# Nanobody variants against methylated-DNA–protein-cysteine methyltransferase

Here is the target: MADRKEKYHAIIASPCGMLGIVADDAVRCIDFLPARMAARSPATPLARATVRQLKAYFRDARWQFDLPLVLTGTEHQRRVWRVLQTIPVGEVLCYGDVARRLNSGARAVGGACGRNPLPIIVPCHRVVASNGLGGFSGGPVAHATDIKQWLLRHEGA

And here is the starting nanobody: QVQLQESGGGLVQAGGSLRLSCAASERLENFAITGWYRQAPGKEREFVATISLAGITEYADSVKGRFTISRDNAKNTVYLQMNSLKPEDTAVYYCAADDLDYWSPVRYWGQGTQVTVSS

Structure prediction before any mutation:
């Protein structure tokens, strides 16, 4: 628990940089890690399946993830994340659109998107501001827009 | 087999500039992350800079603000622009590429190119 590297059941290189994956009996988190992090072969069967499906998604954006997920958060956060999972590849919603569906506010939706524990798999990148991309939950702050833009371009959005 | 060929090294005075090139035998889109490492005599190889397919760059603290990594996908080439060079930048510089294939996460290395910075 004290060592960041030891908590991950896999660490892989990806088009979005290094990804750390926590997947024991469920997929619990995906973190964007520094480029100097050493890769780590999947240590659990679910981590291997998660890596395989992430690879499939990076090869073809239409891959549909089929993994047991645990999304820990407030009730509002979980409601937001469920709406995100309904946004088809190649499509986007604005923060206000999601807020309207939930009788919530756009700022509160943005906050929930920013706390998404499973970026890429739970597609917070498919929610955008009306005047641009908006924020992104994963990766170093300096690169968050680059990651979001790449994912949307990969998806044809 | 993936091959990486570095070029552009040489002798330069302190304060000068060099641009290193790394030509890949395959499309750069086949690699998730590409970058540069360096090894000075008697020291371990150390991280210098990387760039991912999404364009995410990272730099070692010692080179930040002086070095810039970039890529040209049409030429299958990654560049390291090194400005304001210091004698402590003297090292063999290696290109590295991380395979996009997650079944066997393999890092490929070039042969290295010598950079010598004189005072």
């Amino acid at each position: 628990m004290a060592d960041r590297k030891e908590k991950y059941h896999a660490i892989i290189a990806s088009p979005c940089g290094m990804l750390g994956i926590v997947a024991d009996d469920a997929v619990r988190c995906i973190d964007f890690l520094p480029a100097r992090m050493a890769a780590r072969s999947p240590a659990t069967p679910l981590a291997r399946a998660t890596v395989r499906q992430l690879k499939a998604y990076f090869r073809d954006a239409r891959w549909q993830f089929d993994l047991p997920l645990v999304l820990t958060g407030t009730e509002h956060q979980r409601r937001v994340w469920r709406v995100l999972q309904t946004i088809p590849v190649g499509e986007v919603l604005c923060y206000g659109d999601v807020a309207r569906r939930l009788n919530s506010g756009a700022r509160a939706v943005g906050g929930a998107c920013g706390r998404n524990p499973l970026p890429i798999i739970v597609p917070c990148h498919r929610v955008v501001a009306s005047n641009g991309l908006g924020g992104f939950s994963g990766g170093p702050v300096a690169h968050a827009t680059d990651i979001k833009q790449w994912l949307l371009r990969h998806e044809g959005a | 087999q993936v091959q990486l060929q570095e070029s552009g090294g040489g002798l330069v005075q302190a304060g000068g500039s060099l641009r290193l090139s790394c030509a890949a035998s395959e499309r750069l889109e086949n690699f998730a992350i590409t970058g540069w490492y360096r090894q000075a005599p008697g020291k371990e190889r150390e991280f210098v800079a990387t760039i991912s397919l999404a364009g995410i760059t990272e730099y070692a603290d010692s080179v930040k603000g002086r070095f810039t990594i970039s890529r040209d996908n049409a030429k299958n080439t990654v560049y390291l622009q090194m400005n304001s060079l210091k004698p402590e930048d003297t090292a063999v510089y290696y290109c590295a590429a991380d395979d996009l294939d997650y079944w066997s996460p393999v890092r490929y290395w070039g042969q290295g190119t010598q950079v010598t910075v004189s005072s």

Our target is methylated-DNA–protein-cysteine methyltransferase, a DNA repair protein, from Pseudomonadota. The site takes in its strand and loop residues from Ala13 to Met18, a loop around Ala35, and nearby helices bearing Lys55, Ile147 and Trp150. Numbering runs sequentially along each chain, with no antibody scheme. Every structure and binding outcome here is a computer prediction, and none is measured.

Step 1. We begin with S104E, in the binder's CDR3, where serine has no stable contact with the target. The modelled interface improves greatly, and this variant becomes the current lead. Glu104 only grazes the target's Ser41, but the binder's Pro105 now rests on that serine, and its Phe47 reaches target Ala35. The gain may come partly from how these other residues settle.

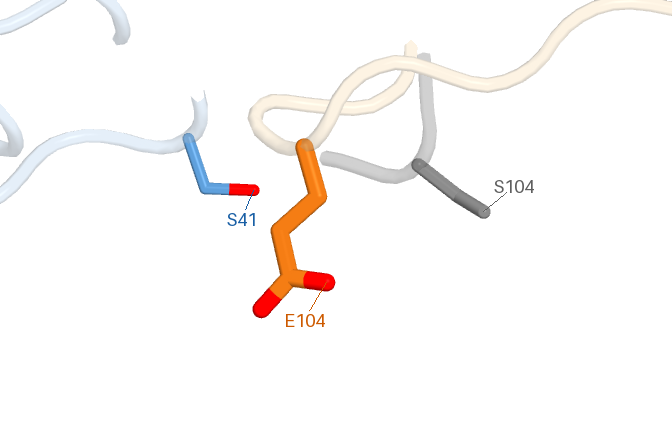
S104E beside target Ser41, with the old side chain gray, the new one orange and the target blue. In every panel, a dashed line is a polar contact in that particular model; the description keeps to bonds found in a majority of the models.

Step 2. Next is I56H, in CDR2, where isoleucine lies against the target's Cys16, His143 and Ile147. The variant is predicted to bind far worse, so we keep isoleucine. No reliable bound arrangement emerges, and we can only suspect that the broad imidazole ring fits this spot poorly.

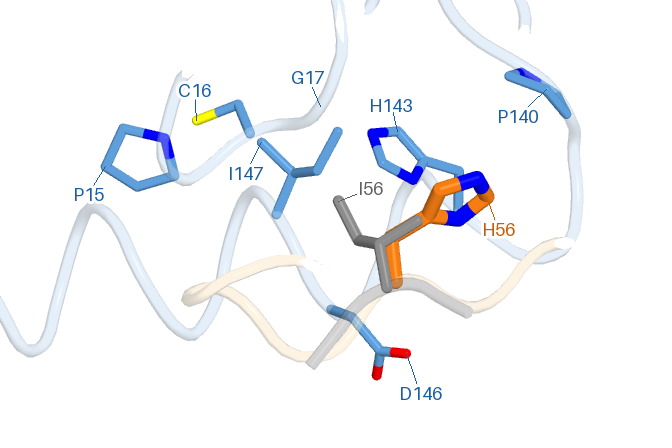
I56H among target residues including Cys16, His143 and Ile147.

Step 3. I56T replaces that same isoleucine, next to target Cys16, His143 and Ile147, with a smaller branched residue. The modelled interface deteriorates sharply, and the lead stands. Again the binder cannot be placed with confidence. Sharing isoleucine's branch near the backbone is apparently not enough.

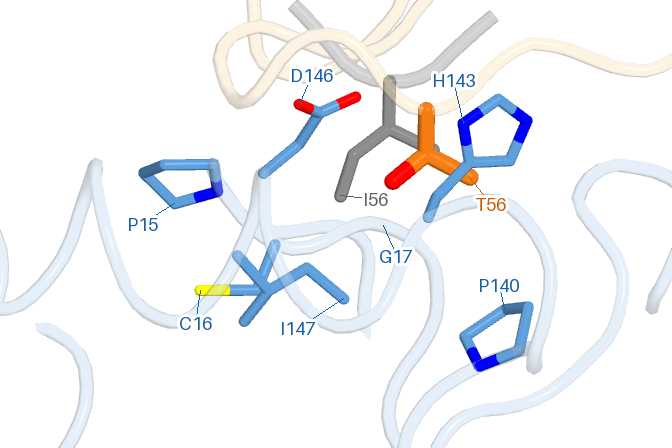
I56T with target Cys16, His143, Ile147 and their neighbors.

Step 4. Three mutations come together: S52A and T57I in CDR2, and Y102S in CDR3. In the lead, Ser52 hydrogen-bonds to the backbone of target Pro15, while Thr57 and Tyr102 bond through their own backbones to target His143 and Lys55, respectively. Predicted binding is far better, and all three are carried forward.

Ala52 now skims the target's Ser14, Pro15 and Gly17, Ile57 brushes His143, and Ser102 keeps the backbone bond to Lys55. The binder's Trp103 also leaves target Arg48. These lighter contacts do not explain the gain, and we cannot credit any single mutation.

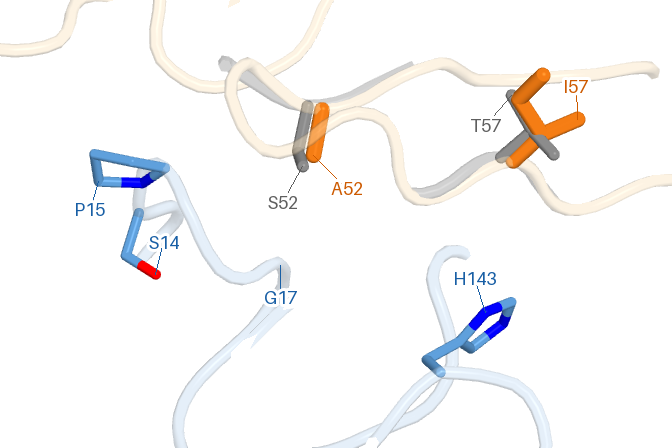
S52A and T57I near target Ser14, Pro15, Gly17 and His143.

Step 5. Now take S102P, at the binder serine whose backbone bonds to target Lys55. The modelled interface deteriorates badly, so serine stays. Proline sits against the target's Lys55, Ala56 and Arg59, but the hydrogen bond is gone. So are the bonds from binder Leu100 to target Lys55 and from binder Glu104 to target Ser41, along with binder Thr50's contact with target Ala35. Proline's rigid ring probably reshapes a loop that relies on its backbone for contact.

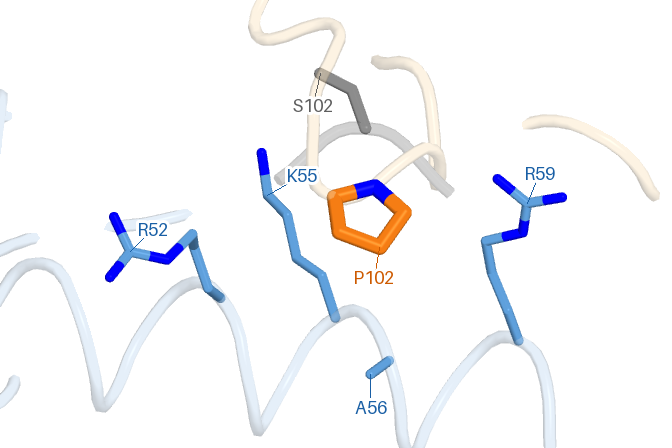
S102P near target Arg52, Lys55, Ala56 and Arg59, with the old binder laid onto the new pose.

Step 6. With I56Q, a long, flexible amide replaces the isoleucine that meets target Cys16, His143 and Ile147. This one is predicted to bind worse and is set aside. Glutamine keeps those neighbors and even adds a hydrogen bond to the backbone of Cys16, so the contacts alone do not explain the loss. Perhaps holding its long chain still costs more than the bond returns.

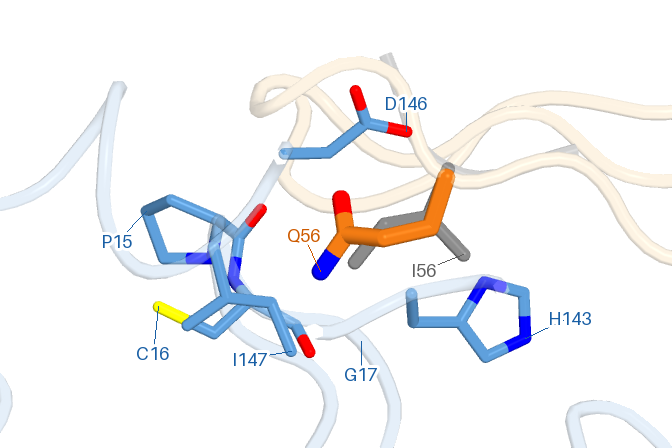
I56Q facing target Cys16, His143 and Ile147.

Step 7. We turn to CDR1 for A32R, where alanine nestles against the target's Ala13 and Ser14. The prediction is for much worse binding, and we retain alanine. There is no trustworthy complex to inspect, but arginine is probably too large for so close an approach.

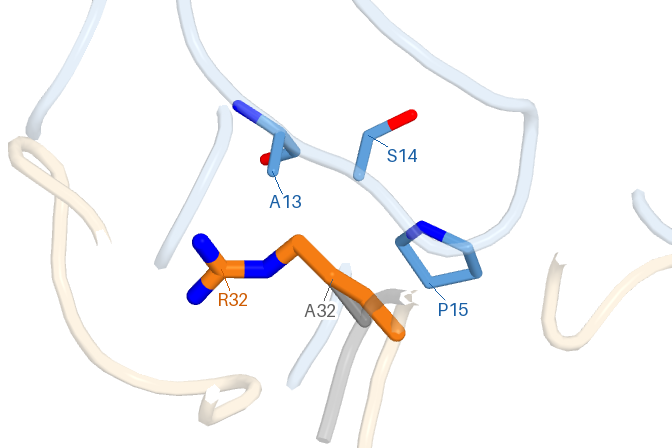
A32R next to target Ala13, Ser14 and Pro15.

Step 8. I56P again changes the binder residue touching target Cys16, His143 and Ile147. The modelled interface deteriorates, leaving the lead unchanged. Proline contacts the target's His143, Asp146 and Ile147, and the backbone of binder Ile57 gains a bond to His143. The contact with Cys16 disappears, however, and that loss or the stiffer backbone may outweigh the additions.

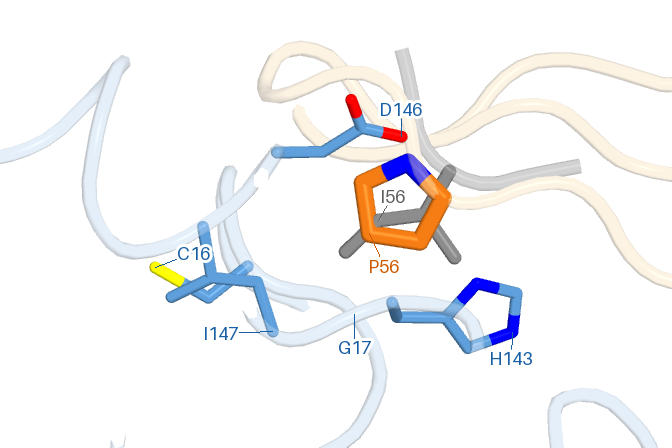
I56P with target Cys16, His143, Asp146 and Ile147.

Step 9. In CDR3, W103V shrinks a tryptophan that leans on target Arg52. The variant is predicted to bind better and becomes the current lead. Valine meets both Val51 and Arg52 on the target helix, while binder Pro105 gains contact with target Arg40. A compact hydrophobic side chain plausibly lets the loop sit more snugly.

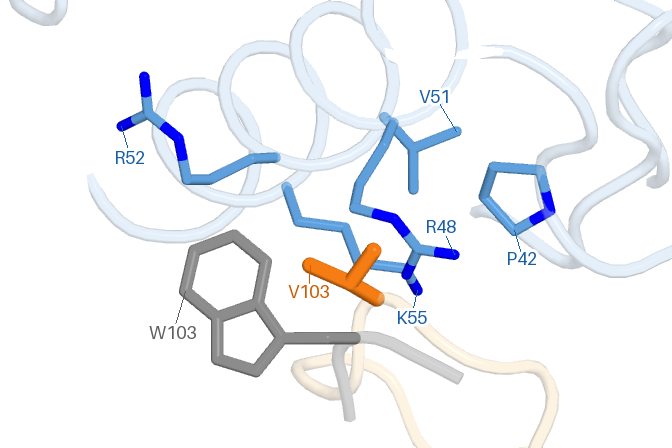
W103V beside target Arg48, Val51, Arg52 and Lys55.

Step 10. I33H alters the CDR1 isoleucine that covers the target's Ala13, Gly17 and Met18. Predicted binding is worse, and the mutation is dropped. Histidine still reaches Ala13 and Met18 but loses Gly17. A flat, polar ring is probably a poorer match for this largely nonpolar patch.

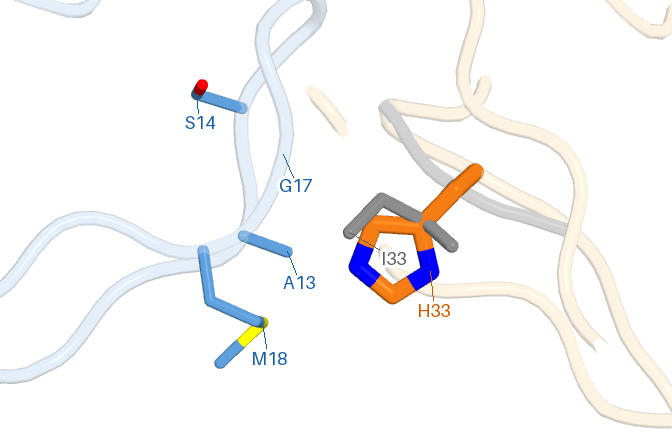
I33H against target Ala13, Ser14, Gly17 and Met18.

Step 11. D98I exchanges a CDR3 aspartate, in contact with target Ala13, for a hydrophobic residue. Here the modelled interface deteriorates, so aspartate remains. Ile98 touches target Ala13 and Met18, and contacts shift elsewhere. The binder's Ile33 trades target Ala13 for Ala35, its Ala52 reaches target Cys16, and its Leu53 gains a backbone bond with target Pro15. Meanwhile, binder Phe47 loses target Ala35, and binder Ile56 loses target Ile147. The extra local packing seems to come at the expense of the wider fit.

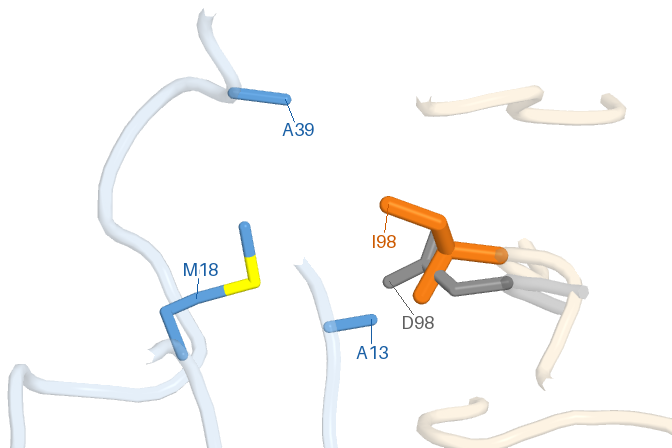
D98I with target Ala13, Met18 and Ala39.

Step 12. This step combines A32S, L53I and E104R. In the lead, Ala32 touches target Ala13 and Ser14, and Leu53 rests on target Pro15. Glu104 by now has a hydrogen bond to target Ser41 and a salt bridge with target Arg48. Predicted binding is about the same, and we keep the current lead.

Ser32 preserves alanine's contacts, Ile53 touches target Trp150 as well as Pro15, and Arg104 merely brushes Ser41, with the salt bridge gone. Gains and losses may cancel, but we cannot separate them.

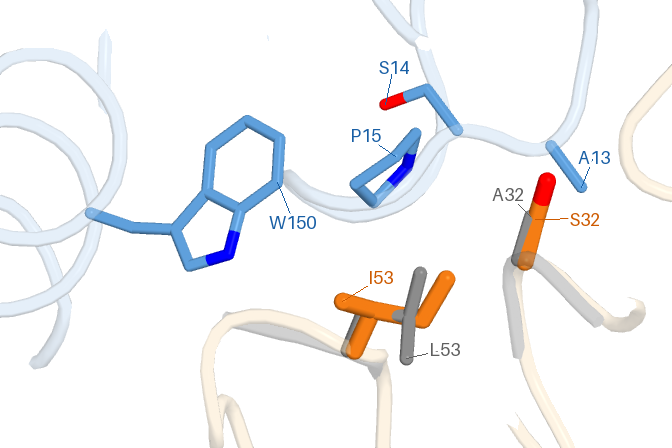
A32S and L53I near target Ala13, Ser14, Pro15 and Trp150.

Step 13. D101E lengthens a CDR3 aspartate that forms a salt bridge with target Arg59. The modelled interface is about as good as before, and the lead stays. Glutamate keeps the bridge and also lies against the arginine, suggesting that either length of acid can serve.

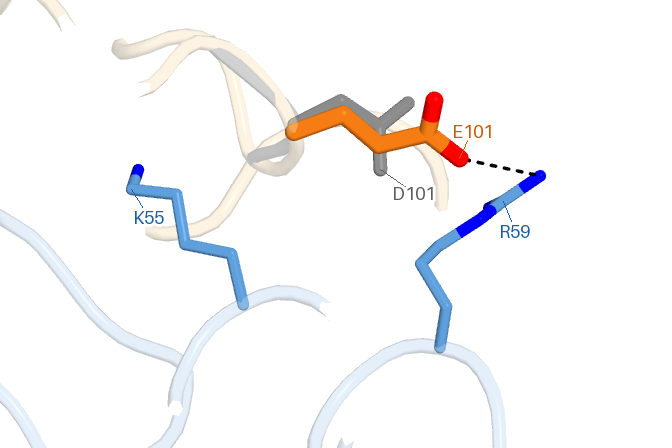
D101E beside target Lys55 and Arg59.

Step 14. I33V trims a carbon from the binder isoleucine over target Ala13, Gly17 and Met18. We see little change in predicted binding, and isoleucine is retained. Valine makes only glancing contact with the target's Ala13, Ser14 and Gly17. Set beside the histidine result, this suggests that aliphatic character matters more than filling the space completely.

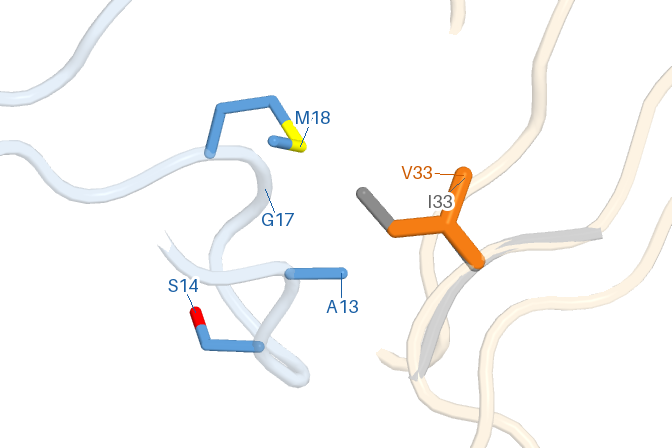
I33V over target Ala13, Ser14, Gly17 and Met18.

Step 15. I56N puts a short amide where isoleucine meets target Cys16, His143 and Ile147. It is predicted to bind about equally well and does not displace the lead. Asparagine hydrogen-bonds to the backbone of Cys16 and rests against His143. That bond may make up for the lost packing, at a lower cost in flexibility than with glutamine.

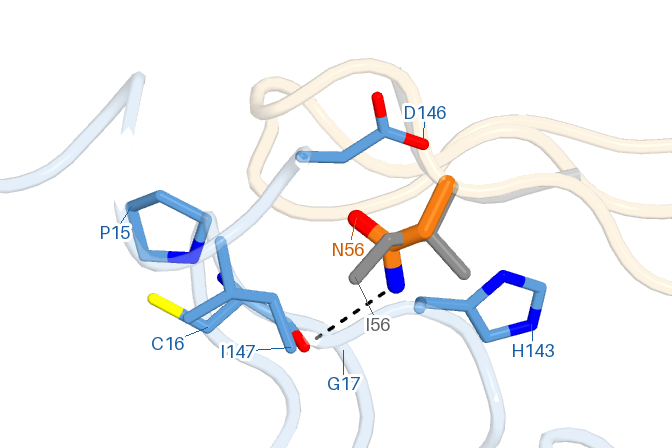
I56N near target Cys16, His143 and Ile147.

The best design overall is therefore the lead from step 9, carrying S52A, T57I, Y102S, W103V and S104E. It is predicted to bind far better than the start, and its interface is modelled with confidence.

Here is its sequence: QVQLQESGGGLVQAGGSLRLSCAASERLENFAITGWYRQAPGKEREFVATIALAGIIEYADSVKGRFTISRDNAKNTVYLQMNSLKPEDTAVYYCAADDLDSVEPVRYWGQGTQVTVSS

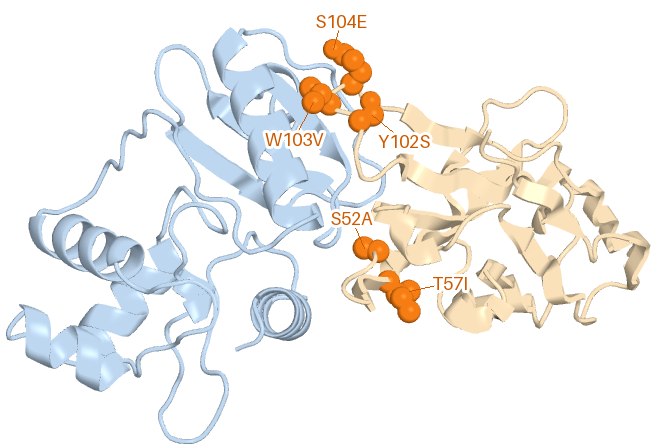
The whole final complex, with the target pale blue, the binder pale orange and side chains that differ from the start as orange spheres.

So what does this target want from a binder? Along its Ala13 to Met18 stretch, the predictions favor a small residue at binder position 32 and an aliphatic one, isoleucine or valine, at 33. At binder position 56, they favor isoleucine for packing or asparagine for a bond to the target backbone, so geometry appears to matter more than hydrophobicity alone. The binder's Phe47, Thr50 and Glu58 hold the target loop around Ala35, and its Ala54 bonds to target Pro15, though none of these was varied.

In CDR3, the predictions favor aspartate over isoleucine at 98, either acid at 101 facing target Arg59, a backbone at 102 that can bond to target Lys55, and compact valine over tryptophan at 103. Glutamate is much preferred to serine at 104, although its salt bridge is not shown to be essential. The substitutions to avoid in the binder, on these predictions, are arginine at 32, histidine at 33, proline at 102, and histidine, threonine, glutamine or proline at 56.